The target is a histone deacetylase from Gordonia.

Target sequence: MNGDEVWYASYGSNLCAARLTCYLAGGRPVGGRRTYPGARDATAPARDLALTLPGRIYFGGSSTTWGGGMAFYDPHRPGPTAARAYLVTVEQFADIAMQEMDLAPHPGSPVERALRDRSLLAADGQSYQCGSGLYSRLLRVGTLDDLPVLTFTASHGIDDVPHIAPTPPYLSMIGAGLAESHGWSEAEVAEYLAVRSPR

Starting antibody Fv, numbered sequentially along each chain: VH: QVQLQQSGPELVKPGASVKISCKASGYGLTSFQINWVKQRPGQGLEWIGRIDLDFDLKNYSEKFKGKATLTADKSSSTAYMHLSSLTSVDSAVYFCARLEIAFKGPSSMSYWGQGTSVTVSS VL: DILLTQSPAILSVSPGERVSLSCRASQSISNNLHWYQQRTNGSPRPLIKYASTLESGIPSRFSGSGSGTDFTLNINSVESEDIADYFCQQSQSSPLTFGAGTKLELK

All structures here are computed, as is every verdict on whether a mutation helps or harms binding; nothing is measured.

The first mutant has leucine in place of heavy-chain Phe55 and glycine in place of heavy-chain Pro106. Phe55, in CDR-H2, nestles among the target's Thr52, Pro80, Thr81, Ala82, Trp184 and Tyr192, while Pro106, in CDR-H3, only grazes target Gly183. This variant is thought to leave the antibody far less able to bind. No reliable complex emerges. Leucine may fill the partly aromatic pocket poorly, but this pair alone cannot show which mutation is responsible.

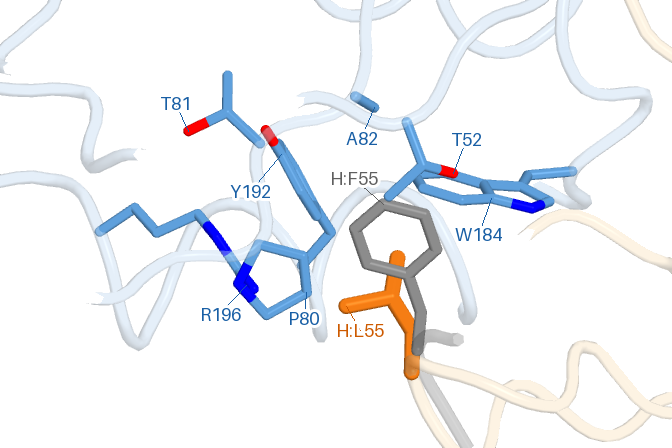
Leucine in place of heavy-chain Phe55, overlaid on the parent's pose near target Trp184 and Tyr192, with the old side chain gray, the new one orange and target residues blue. Each close-up shows one of several predicted models, with close polar atoms joined by dashes; the text follows the consensus of the predictions, so the two can differ.

Another mutant puts valine in place of heavy-chain Leu57 and tyrosine in place of heavy-chain Phe103. Leu57, in CDR-H2, lies against target Trp184, Glu188 and Glu191, and Phe103, in CDR-H3, forms a backbone hydrogen bond with target Asp48. One would expect this variant to bind much more weakly than the parent sequence. Its placement is uncertain, so either valine's shorter reach or tyrosine's added hydroxyl could be the cause.

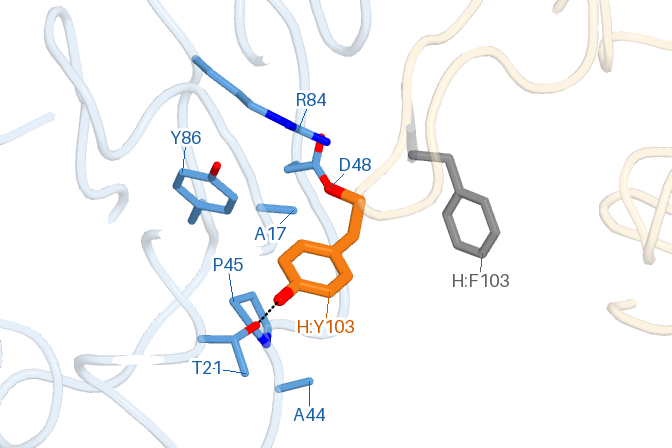
Tyrosine in place of heavy-chain Phe103, near target Asp48, Arg84 and Tyr86.

Arginine in place of heavy-chain Phe55 changes only the residue seated by target Trp184 and Tyr192. The resulting antibody is predicted to be a far looser binder than the parent sequence. It finds no dependable position on the target. Probably a flexible, charged side chain is a poor substitute for a flat, nonpolar ring in this pocket.

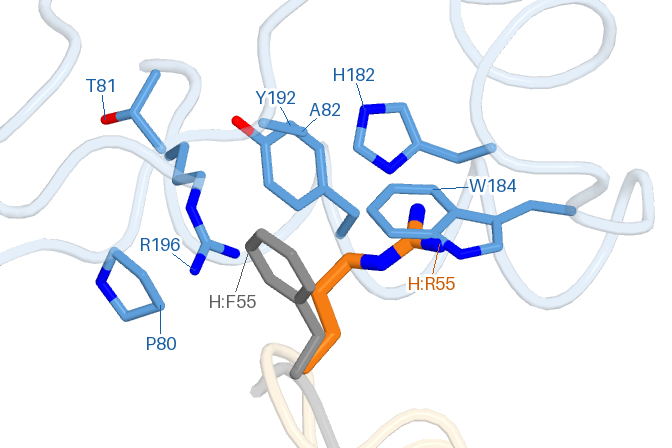
Arginine in place of heavy-chain Phe55, overlaid on the parent's pose near target Trp184, Tyr192 and Arg196.

Glycine in place of heavy-chain Pro106, on its own, removes the ring that brushes target Gly183. Following this mutation, the antibody is predicted to bind much more strongly, and the mutant becomes the parent sequence. Gly106 makes a backbone hydrogen bond with target Asp48. Glycine offers flexibility and an amide hydrogen that proline lacks, which may help this version of the loop meet the target's strand. The result also points to Leu55 as the likely liability in the first mutant.

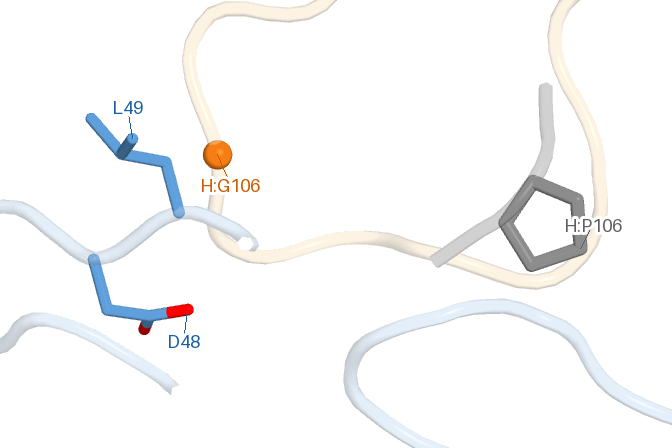
Glycine in place of heavy-chain Pro106, with the earlier antibody overlaid on the new pose near target Asp48 and Leu49.

Leucine in place of heavy-chain Gln33 alters a CDR-H1 residue that hydrogen bonds to the backbone of target His182. This pushes predicted binding sharply downward. The modelled complex is unreliable, but leucine's side chain cannot hydrogen bond and plausibly leaves that backbone group without a partner.

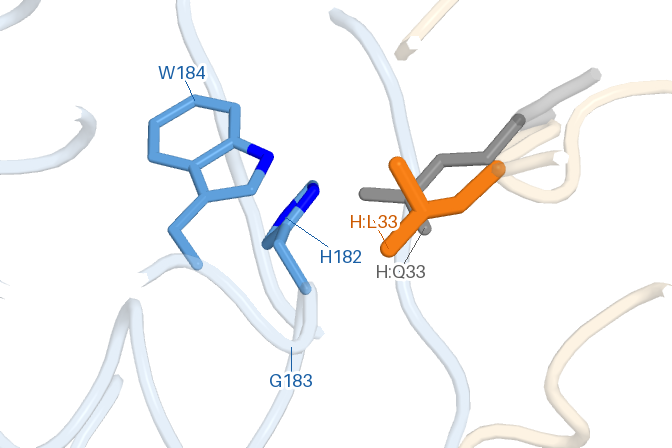
Leucine in place of heavy-chain Gln33, near target His182, Gly183 and Trp184.

Proline in place of heavy-chain Leu57 replaces the side chain resting on target Trp184 and the helix bearing Glu188 and Glu191. Against the parent sequence, it is predicted to make a much poorer binder. No convincing arrangement is found. Proline has less reach than leucine and constrains the backbone, so it may both lose packing and distort CDR-H2.

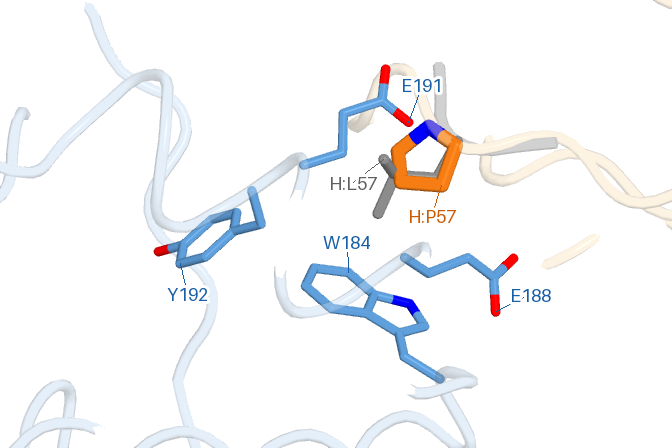
Proline in place of heavy-chain Leu57, near target Trp184, Glu188 and Glu191.

The next mutant carries leucine in place of heavy-chain Thr30 and aspartate in place of heavy-chain Ser107. Thr30, in CDR-H1, now only skims target Leu49, Ala50 and Leu51, while Ser107, in CDR-H3, hydrogen bonds to target Arg47. The variant is thought to be better able to bind, and both mutations enter the parent sequence. Leu30 settles against target Leu49. Asp107 lies against target Arg47 and Leu49, forming a salt bridge with the arginine and a backbone hydrogen bond with target Asp48. Nonpolar packing and charge pairing are both plausible contributors, and neither mutation can take sole credit.

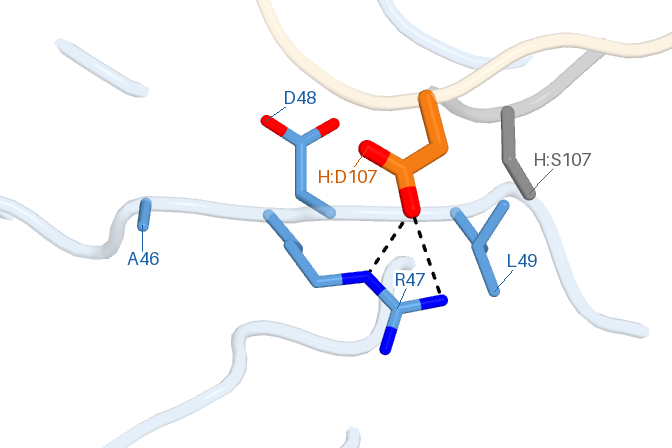
Aspartate in place of heavy-chain Ser107, near target Arg47, Asp48 and Leu49.

Arginine in place of heavy-chain Ser31 comes with proline in place of heavy-chain Ala102. Ser31, in CDR-H1, sits against target Ala50 and Leu51 and hydrogen bonds along the strand from Ala50 to Thr52; Ala102, in CDR-H3, hardly reaches target Glu180. One would expect far weaker binding than with the parent sequence. Arg31 keeps the backbone bond to target Ala50 and touches His182, but loses the bonds to Leu51 and Thr52. Pro102 makes only glancing contact with target Glu180 and Gly183. Losing serine's close fit is a likely explanation, though the proline may contribute.

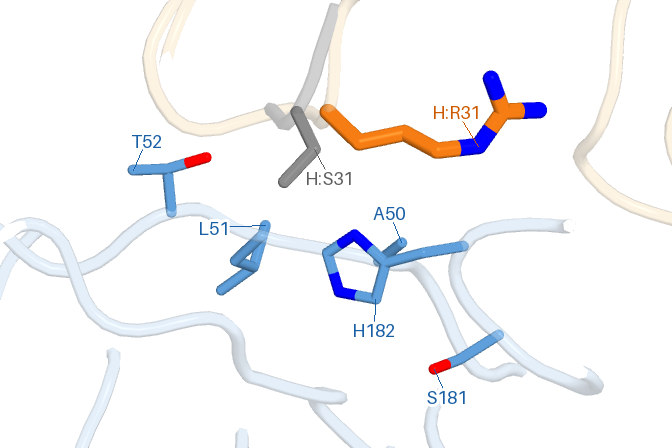
Arginine in place of heavy-chain Ser31, near target Ala50, Leu51, Thr52 and His182.

Serine in place of heavy-chain Leu30 and asparagine in place of heavy-chain Phe55 alter the residues that touch target Leu49 and the pocket by target Trp184, respectively. The result is computed to be a much looser binder than the parent sequence. Its docking cannot be trusted. Both mutations trade nonpolar bulk for a smaller polar group, and either could be costly, although the outcome fits the other replacements of Phe55.

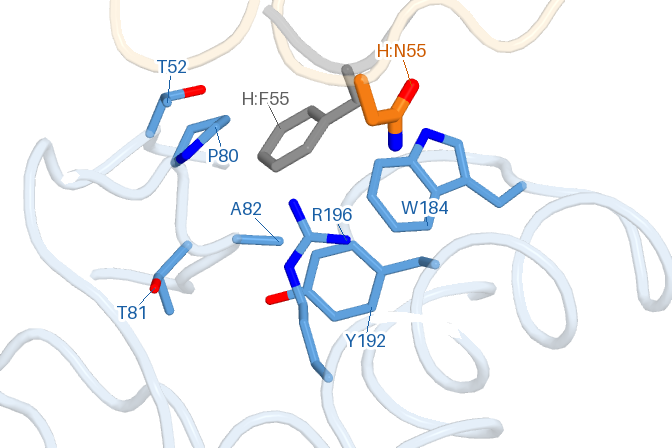
Asparagine in place of heavy-chain Phe55, overlaid on the parent's pose near target Thr52, Trp184 and Tyr192.

Another mutant combines aspartate in place of heavy-chain Ser31, which bonds to the target's strand, with alanine in place of heavy-chain Leu57, which covers target Trp184, Glu188 and Glu191. Following these mutations, modelled binding is far weaker. Asp31 gains a hydrogen bond to target His182 but, like arginine, gives up those to Leu51 and Thr52. Ala57 reaches only target Glu188. Heavy-chain Asp52 also loses its hydrogen bond to target Trp184, while heavy-chain Ile101 picks up contact with target Ser181. The gains apparently cannot offset the losses at the strand and around the tryptophan.

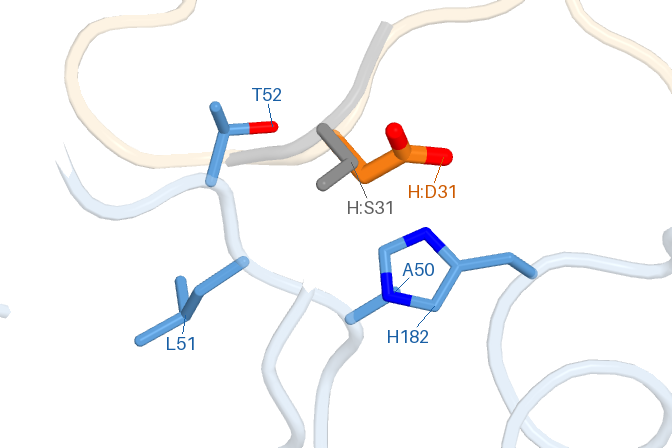
Aspartate in place of heavy-chain Ser31, near target Ala50, Leu51, Thr52 and His182.

Methionine in place of heavy-chain Leu29 is paired with isoleucine in place of heavy-chain Asp107. Leu29, in CDR-H1, touches target Gly142 and shares a backbone hydrogen bond with target Thr52; Asp107 engages target Arg47, Asp48 and Leu49. Together they move predicted binding essentially nowhere, and the parent sequence stays. Met29 retains leucine's contacts and adds target Leu51, Val141 and Val149, whereas Ile107 merely brushes target Leu49. Extra nonpolar packing may balance the lost salt bridge, or neither may matter much.

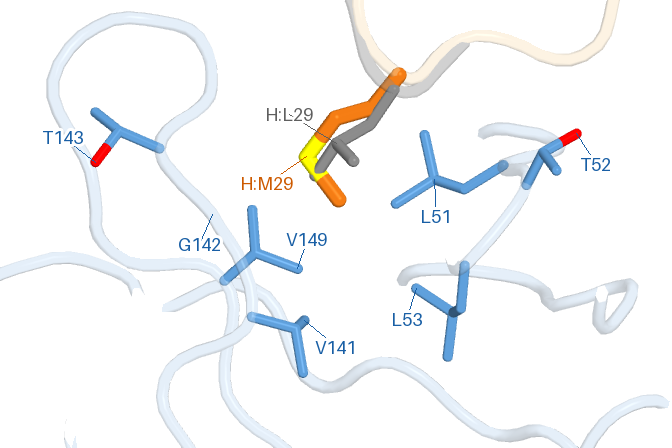
Methionine in place of heavy-chain Leu29, near target Leu51, Val141, Gly142 and Val149.

Proline in place of heavy-chain Gly106 restores the original residue where glycine now only grazes target Asp48. Against the parent sequence, this is predicted to leave binding about unchanged, and glycine is kept. Pro106 has no consistent target contact. Heavy-chain Asp107 loses its backbone bond to target Asp48 and its contact with Leu49, but heavy-chain Lys104 gains a hydrogen bond to the Asp48 backbone. Glycine's earlier advantage thus seems to depend on context: with Leu30 and Asp107 present, the loop may accommodate either residue.

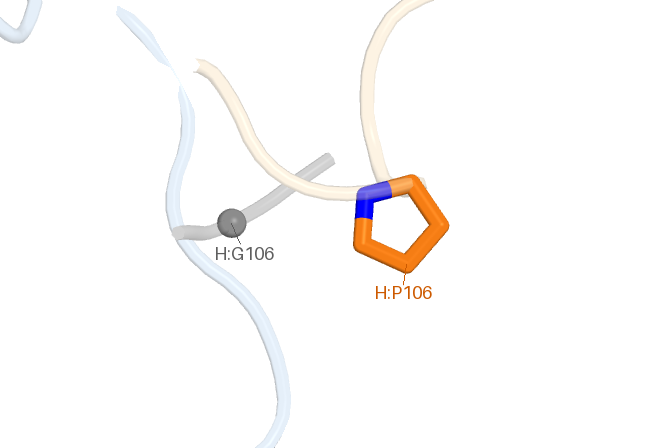
Proline in place of heavy-chain Gly106, with the earlier antibody overlaid on the new pose and no target residue near enough to draw.

Glutamine in place of heavy-chain Asp52 lengthens and neutralizes a CDR-H2 side chain that hydrogen bonds to target Trp184. This variant is thought to be less able to bind. Gln52 leans on the tryptophan and bonds to target Glu188 instead. Meanwhile, heavy-chain Ser31 loses its bonds to the backbone of target Leu51 and Thr52, and heavy-chain Asp107 loses its bond to target Asp48. The longer side chain may nudge the antibody out of alignment with the strand.

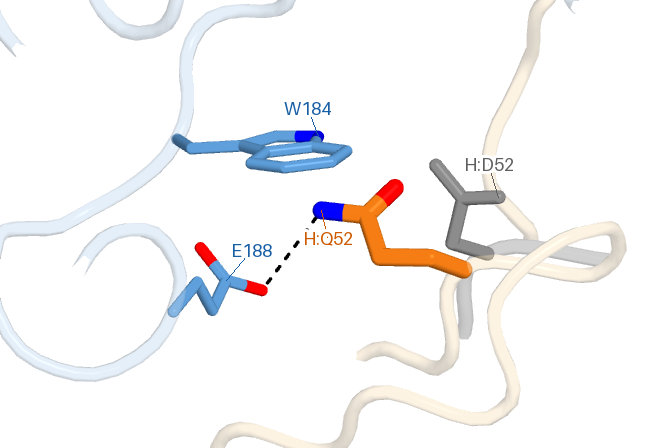
Glutamine in place of heavy-chain Asp52, near target Trp184 and Glu188.

Aspartate in place of heavy-chain Arg50 accompanies proline in place of heavy-chain Asp52. Arg50, in CDR-H2, forms a salt bridge with target Glu188 and a hydrogen bond to the backbone of target Gly183, while Asp52 bonds to target Trp184. One would expect this mutant to bind far more weakly than the parent sequence. No credible complex results. Aspartate could repel target Glu188, and proline cannot reproduce the bond to the tryptophan, but their effects are not separated.

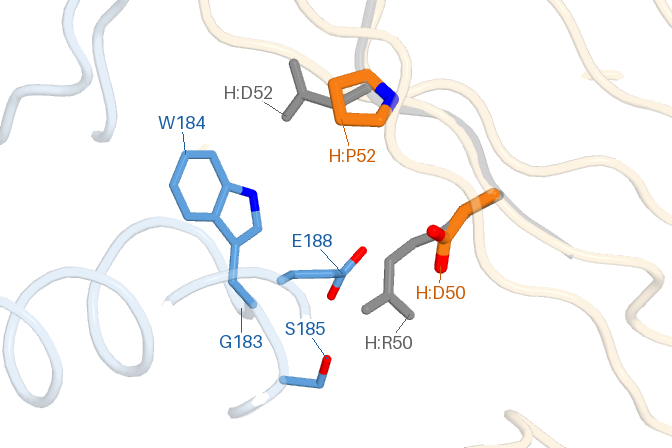
Aspartate in place of heavy-chain Arg50 and proline in place of heavy-chain Asp52, overlaid on the parent's pose near target Gly183, Trp184 and Glu188.

The best design overall carries heavy-chain Leu30, Gly106 and Asp107, with the light-chain sequence unchanged. Its interface is confidently modelled, and it is predicted to bind far better than the starting antibody.

Final sequence: VH: QVQLQQSGPELVKPGASVKISCKASGYGLLSFQINWVKQRPGQGLEWIGRIDLDFDLKNYSEKFKGKATLTADKSSSTAYMHLSSLTSVDSAVYFCARLEIAFKGGDSMSYWGQGTSVTVSS VL: DILLTQSPAILSVSPGERVSLSCRASQSISNNLHWYQQRTNGSPRPLIKYASTLESGIPSRFSGSGSGTDFTLNINSVESEDIADYFCQQSQSSPLTFGAGTKLELK

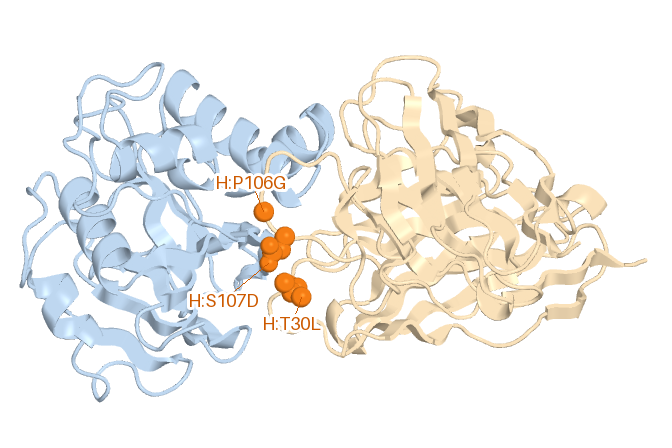
The whole final complex, with the target pale blue, the antibody pale orange and the side chains that differ from the start as orange spheres.

The predictions favor a heavy-chain interface that grips both the target's strand from Arg47 to Thr52 and its surface around Trp184. Near the tryptophan, they favor an aromatic ring at heavy-chain position 55, leucine's nonpolar reach at 57, a hydrogen-bonding glutamine at 33 and a short aspartate at 52. Arginine at 50 complements target Glu188, though it is never changed alone.

Along the strand, they favor a small hydroxyl side chain at heavy-chain position 31, and leucine at 30 together with aspartate at 107, facing target Leu49 and Arg47. There is some latitude: methionine at 29 with isoleucine at 107 does about as well, and glycine at 106, valuable in the starting sequence, is interchangeable with proline once Leu30 and Asp107 are present. The predictions argue against removing the ring at 55, shortening or stiffening 57, making 33 nonpolar or lengthening 52, and, from paired mutations only, against a charged residue at 31 or charge reversal at 50.